Scientist: The target is the ATP synthase epsilon chain from the Patescibacteria group: MSKQLKLKIVTPEKLILEEDVFSVTVPTTEGEITILPDHIPLVSGLASGDIVARNKEGEIPIALVGGFVEVKNNENKETEVAILADFAENVGEITEEMIEKAKQKAEELRKQALNKEVVDYEHFETELERSLTRVKIADKWKNKKYQK

The starting minibinder, our first parent sequence, is: MSMTPAEAKREALRLLRRMYRRADAAGKDDNYGIPGVSPEEFARRNREQLRAIRRRYRRVAAR

The two are predicted to dock like this:
């Protein structure tokens, strides 16, 4: 019987995923790791990229920007993984229209920088990173099988 | 069913506060060994990541 961990992924706008899974692979700022049940306690920032959770039905890929992960074991000796992200979306929900809009948004943001129209550089960098990450991760998973 | 936006915001803030406390403690206890990175520097990097997330949360909350 395969042991599971409790995974929760939240942004300030919505809950992205809350499931029991066999594993979750995350892109920490210090490298990619796979978290399994009984993992040691951990906190770490996450690089932009994808999170891949695995349950009995397959892989659940989630695009992510601006994340942080916490791993702990609760009083019932269950492993809990909490991920907090500025931007996250299930790859199965990314349409071709969304990909094209993200490409157009990235181009528009680059034009704003070239024309010296950027006022809030942190917001600009965040929006650009979000658009580029969506395109990259959608392309990565385009021809792969995964749980939607 | 997913959370409402208000519920998600509250949960995100609760997690943010908890992760701040954990990140500060990790710098003192070396909970995650990384070659070439001191516990203090690791804690500093984690706090900076969390501050960036908190700034974005303020923007979402103000909408």
């Amino acid at each position: 019987m395969s042991k599971q961990l409790k995974l929760k992924i939240v942004t300030p706008e919505k809950l992205i995923l809350e499931e029991d899974v066999f594993s979750v692979t995350v892109p920490t700022t210090e490298g990619e790791i796979t978290i399994l049940p009984d993992h040691i306690p951990l906190v770490s920032g996450l690089a932009s990229g994808d999170i891949v959770a695995r349950n009995k039905e397959g892989e659940i890929p989630i695009a992510l920007v601006g994340g942080f992960v916490e791993v702990k074991n609760n009083e019932n000796k269950e492993t809990e993984v909490a991920i907090l992200a500025d931007f996250a979306e299930n790859v199965g929900e990314i349409t071709e229209e969304m990909i094209e809009k993200a490409k157009q948004k990235a181009e528009e943001l680059r034009k704003q920088a070239l024309n010296k129209e950027v006022v809030d550089y942190e917001h600009f960098e965040t929006e650009l990173e979000r658009s580029l990450t969506r395109v990259k991760i959608a392309d990565k998973w385009k021809n792969k099988k995964y749980q939607k | 069913m997913s959370m409402t936006p208000a519920e998600a915001k509250r949960e995100a803030l609760r997690l943010l506060r908890r992760m701040y406390r954990r990140a500060d403690a990790a710098g003192k206890d070396d909970n995650y060994g990384i070659p070439g990175v001191s516990p203090e520097e690791f804690a500093r990097r984690n706090r900076e990541q969390l501050r960036a997330i908190r700034r974005r949360y303020r923007r979402v909350a103000a909408r």

What does the site look like?

Colleague: It is mostly strands, with the target's nonpolar Val10, Val43, Phe68 and Leu84 among charged residues such as Glu70 and Asp86. Both binder helices lie against it. All structures here, and all verdicts on binding, are computed rather than measured.

Scientist: Is the L15Y/R18K mutant predicted to bind better or worse than the parent sequence?

Colleague: Worse. In the binder's first helix, Leu15 rests on target Val10 and Arg18 forms a salt bridge with target Glu70. The mutant cannot be placed reliably, so its contacts are unknown.

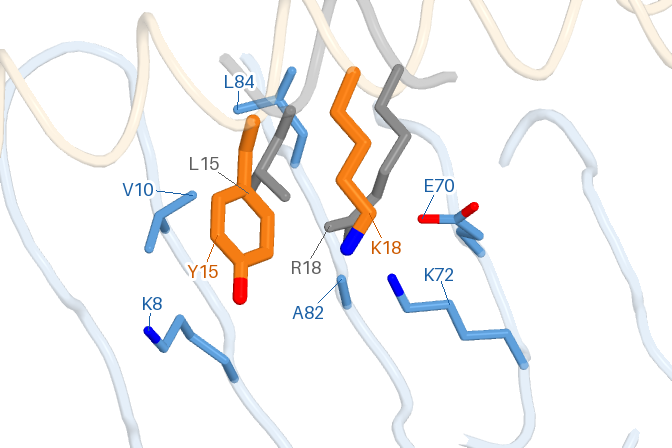
L15Y/R18K near target Val10 and Glu70, with old side chains gray, new ones orange and target residues blue. Only one of the repeated predictions is pictured each time, with dashes for its possible hydrogen bonds; the text follows the consensus of the predictions, so the two can differ.

Scientist: Would you expect L15Y/R18Q to be a stronger or weaker binder?

Colleague: Weaker, again with an uncertain pose. The bulky tyrosine common to both mutants may fit poorly by target Val10, but both also give up binder Arg18.

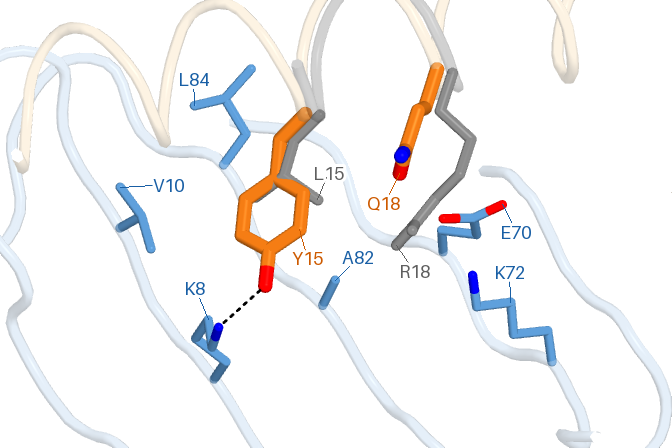
L15Y/R18Q near target Val10 and Glu70.

Scientist: What's the predicted verdict on N31M/R45K?

Colleague: No real change, so the parent sequence stays. Lysine preserves the second helix's salt bridge to target Glu30, and binder loop residue Asn31 only grazes target Ile40 to begin with.

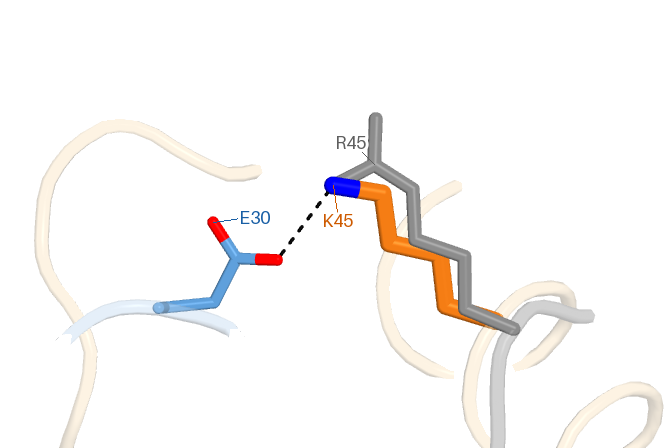
R45K beside target Glu30.

Scientist: Would A12V/R22K bind any differently?

Colleague: Yes, more weakly, by prediction. In the first helix, binder Ala12 lightly touches target Pro12 and Leu84, while Arg22 pairs with target Glu70 and hydrogen-bonds to the target's Val71 backbone. With no dependable mutant pose, the cause stays open.

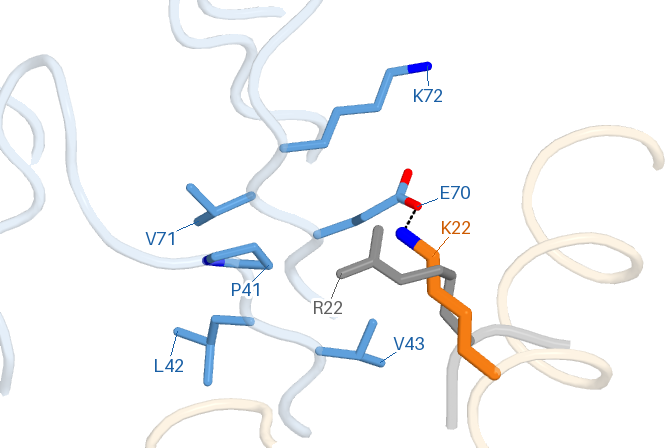
R22K near target Val43, Glu70 and Val71.

Scientist: Does R22K/Y32Q come out better or worse?

Colleague: Worse in the model, with no settled placement. Lysine keeps the charge, while glutamine removes the binder loop's ring lying against target Leu42. Either edit could be responsible.

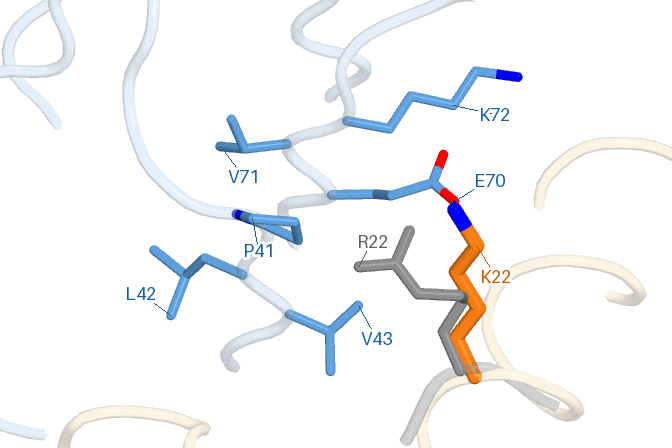
R22K near target Leu42, Val43 and Glu70.

Scientist: Is A8G/N31R expected to be stronger or weaker?

Colleague: Weaker. Binder Ala8 sits against target Glu13 and Lys14. Glycine may cost that packing and loosen the first helix, though the new contacts are unresolved and the arginine may contribute.

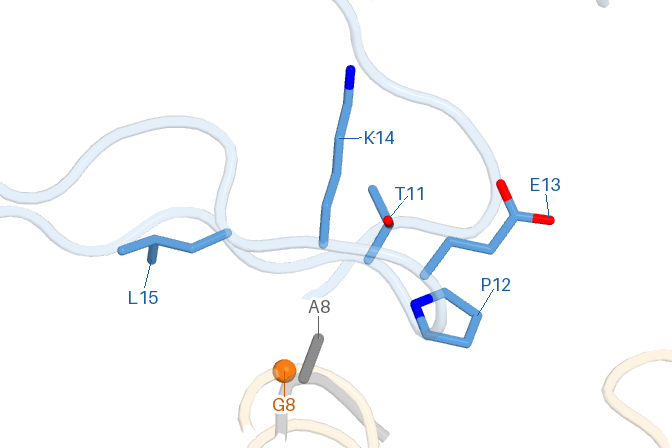
A8G laid onto the earlier design's pose, near target Glu13 and Lys14.

Scientist: What's the verdict on M19V/I34Y?

Colleague: Unfavorable: weaker predicted binding. From the first helix, binder Met19 reaches target Phe68, Glu70, Ala82 and Leu84, and loop residue Ile34 meets target Glu30. Valine may be too short, but no trustworthy pose confirms that.

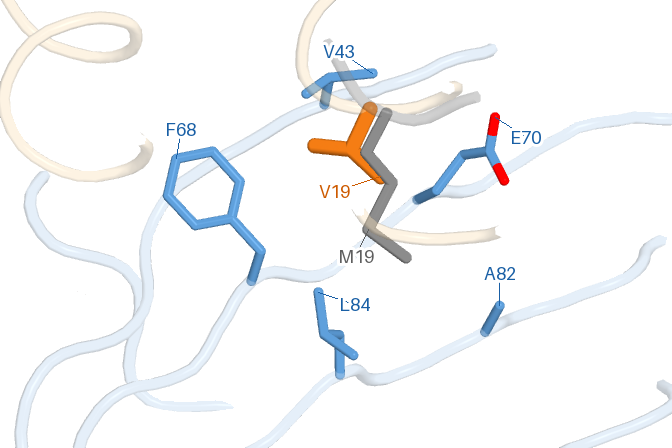
M19V among target Phe68, Ala82 and Leu84.

Scientist: Would L16P/R45M change binding?

Colleague: Yes, it is predicted to be far weaker, with no clear pose. Binder Leu16 contacts target Leu84, and proline there probably disrupts the first helix. Methionine also cannot keep the salt bridge to target Glu30.

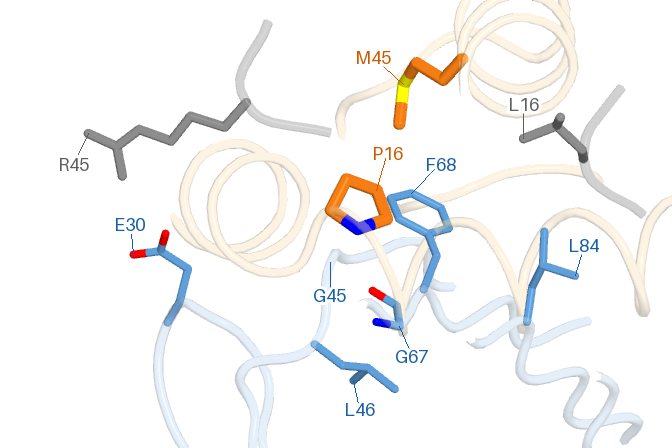
L16P/R45M laid onto the earlier design's pose, near target Leu84 and Glu30.

Scientist: Is R22Q/I53K better or worse than the parent sequence?

Colleague: Worse, as computed. It removes the charge facing target Glu70 and adds one where the second helix meets target Gly66 and Gly67. The mutant's placement is too uncertain to say which matters.

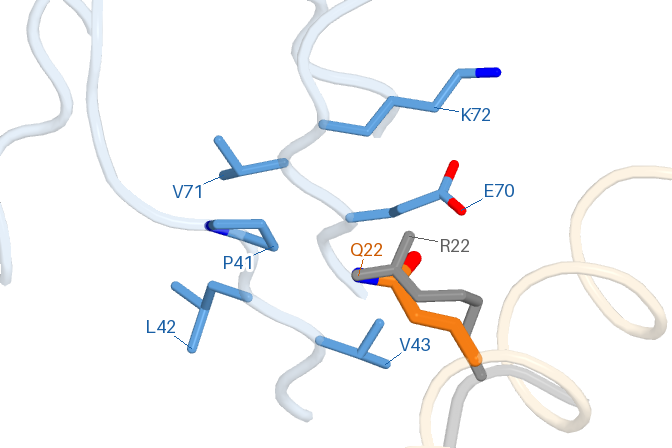
R22Q near target Val43 and Glu70.

Scientist: Would you call L15H/A23Y stronger or weaker?

Colleague: Weaker in prediction. Histidine brings polarity to target Val10, and tyrosine adds bulk where binder Ala23 skims target Val43. Either might fit badly, though the new contacts are undetermined.

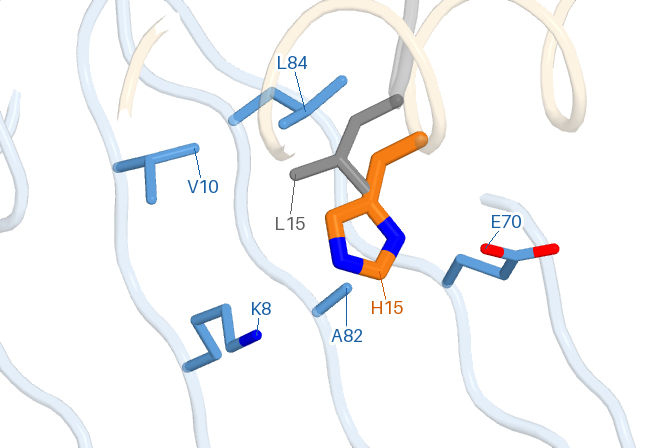
L15H near target Val10 and Leu84.

Scientist: How is I53L/R63L judged?

Colleague: Favorably: far stronger predicted binding, and it becomes the parent sequence. Binder residue 53 moves from the target's glycines to its Phe68, and terminal residue 63 trades a salt bridge with target Glu13 for packing against target Pro12. The whole pose shifts, bringing binder Ala12 onto target Leu84 and taking binder Leu15 off target Val10. Leucines plausibly suit those nonpolar rings, but neither edit is isolated.

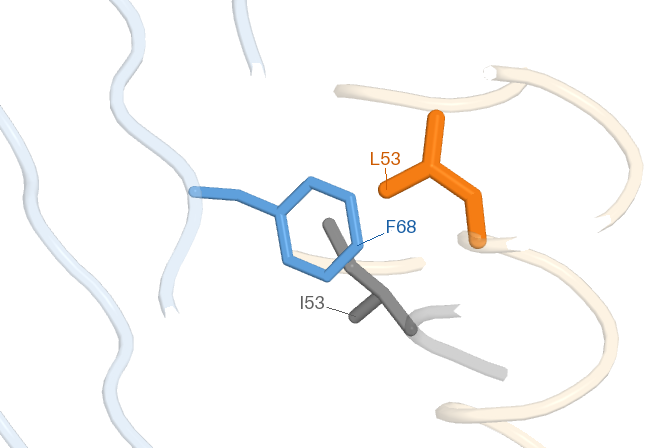
I53L beside target Phe68, with the old binder laid onto the new pose.

Scientist: Would M1S/R56M bind any differently from that parent sequence?

Colleague: Yes, more strongly in the model, and both edits carry forward. Binder residue 1 only brushes target Leu15 either way. In the shifted pose, binder Arg56 pairs with target Asp86 and hydrogen-bonds to the target's Gly66 backbone. Methionine gives up those bonds but still lies against target Phe68 and Asp86 and adds Leu84, suggesting this patch prefers nonpolar cover.

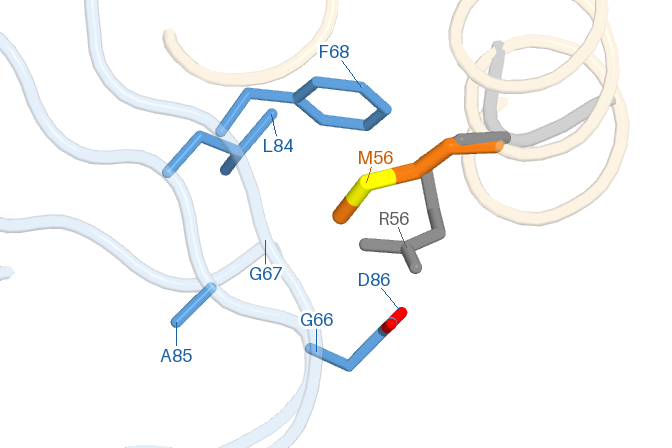
R56M among target Phe68, Leu84 and Asp86.

Scientist: Should A26L/Q49L bind better or worse?

Colleague: Better, by prediction, making it the new parent sequence. Binder Leu26 reaches target Pro41, where alanine has no stable contact. In the second helix, Leu49 loses glutamine's hydrogen bond to the target's Val43 backbone but nestles against target Val43, Ser44 and Phe68. Binder Leu15 also returns to target Val10. Broader nonpolar contact probably explains the joint gain.

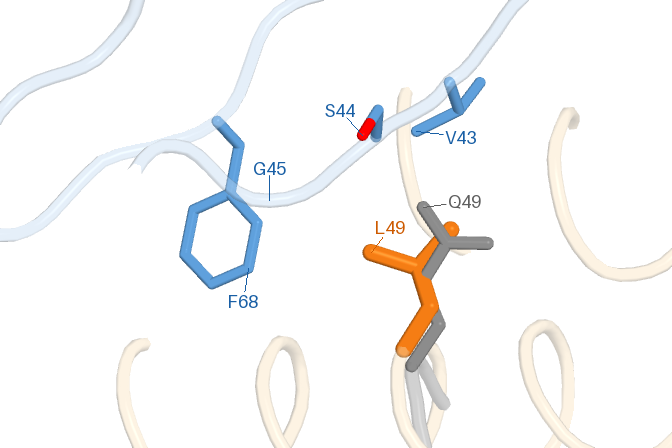
Q49L among target Val43, Ser44 and Phe68.

Scientist: Does P5R/R22D make a stronger or weaker binder?

Colleague: Neither; predicted binding is comparable, and the parent sequence stays. Binder Asp22 faces a like charge in target Glu70 but pairs with target Lys72, while binder Arg5 gains a salt bridge to target Glu13. These changes may offset each other, so binder Arg22 looks replaceable in this setting.

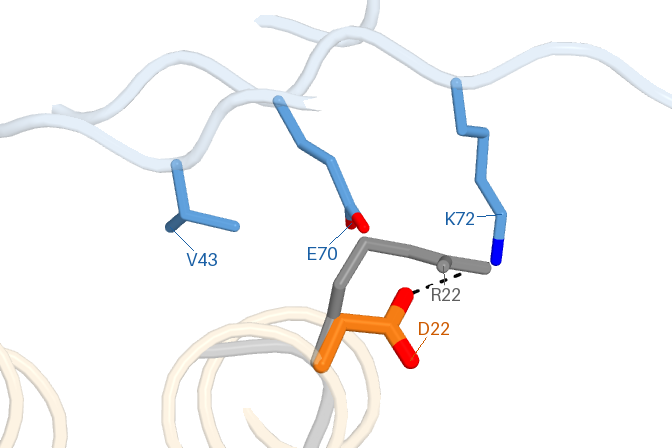
R22D near target Glu70 and Lys72.

Scientist: What's the computed verdict on A12I/R59E?

Colleague: Unfavorable: far weaker. Isoleucine keeps alanine's contacts with target Pro12 and Leu84 and adds Thr11, but binder Leu15 leaves target Val10, hinting at crowding. Binder residue 59 goes from a salt bridge with target Asp86 to likely repulsion. Both may hurt.

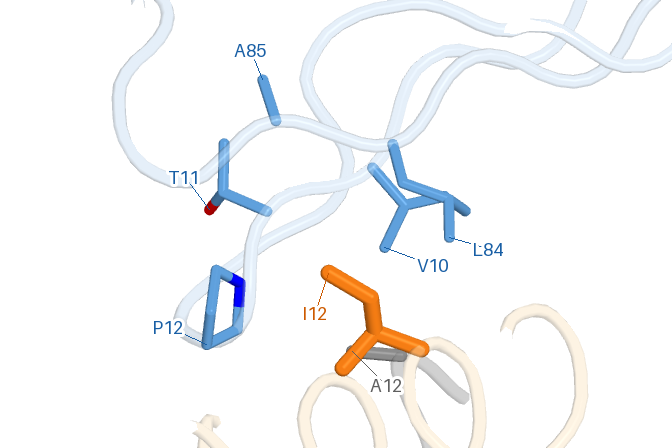
A12I among target Thr11, Pro12 and Leu84.

Scientist: Would A12G/L49F alter binding?

Colleague: Yes, it is modelled as far weaker. Binder Gly12 loses target Pro12 and hardly reaches target Leu84. Phenylalanine adds contact with target Gly45, yet binder Leu26 comes off target Pro41. Glycine may leave a gap, or the ring may be too large.

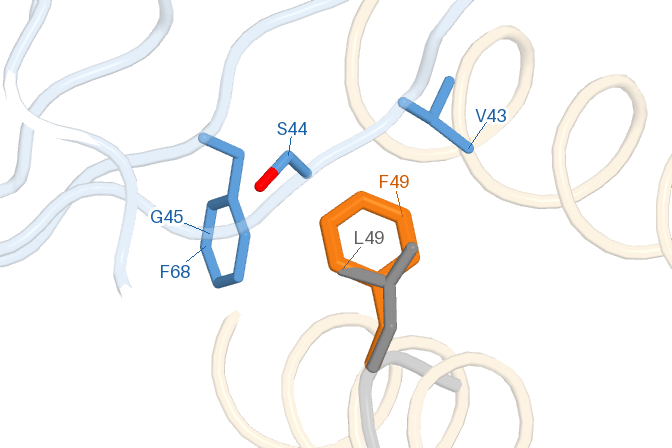
L49F among target Val43, Gly45 and Phe68.

Scientist: Is A23V/I34V expected to bind better or worse?

Colleague: Worse. Binder residue 23 still meets target Val43, and residue 34 loses only a faint touch on target Leu42. Elsewhere some contacts form while others break, including binder Leu15 with target Val10, so they offer no clear explanation.

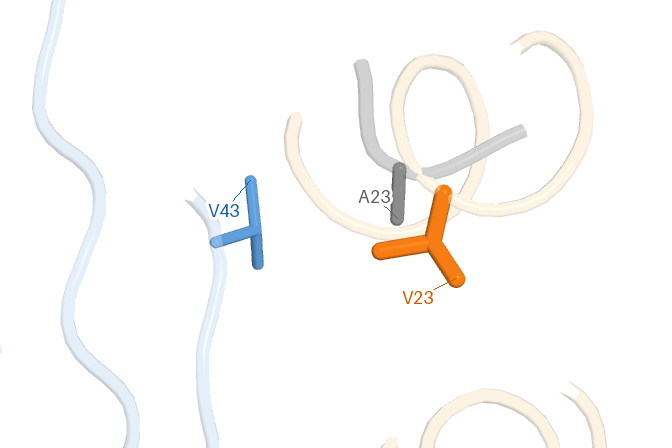
A23V beside target Val43.

Scientist: Which design is best overall?

Colleague: The one carrying M1S/A26L/Q49L/I53L/R56M/R63L, predicted to bind far better than the start, with a confidently modelled interface: SSMTPAEAKREALRLLRRMYRRADALGKDDNYGIPGVSPEEFARRNRELLRALRRMYRRVAAL

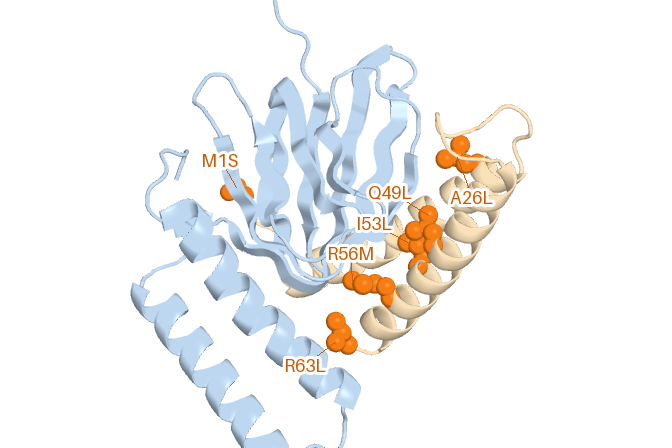
The final complex, with the target pale blue, the binder pale orange and side chains that differ from the start as orange spheres.

Scientist: So what does this target want from a binder?

Colleague: The predictions favor aliphatic cover around target Phe68, from binder Leu49, Leu53 and Met56 alongside Leu16 and Met19. They also favor binder Leu26 and Leu63 against target Pro41 and Pro12, respectively, and keeping binder Leu15 by target Val10 and small alanines at binder positions 8 and 12. Positive side chains at binder positions 45 and 59 suit target Glu30 and Asp86, as binder Arg18 suits target Glu70.

They disfavor proline or glycine in the first helix, rings at binder positions 15 and 49, larger branched residues at 12, and an acid facing target Asp86. Since every mutant carries paired edits, each preference at a single position remains an inference.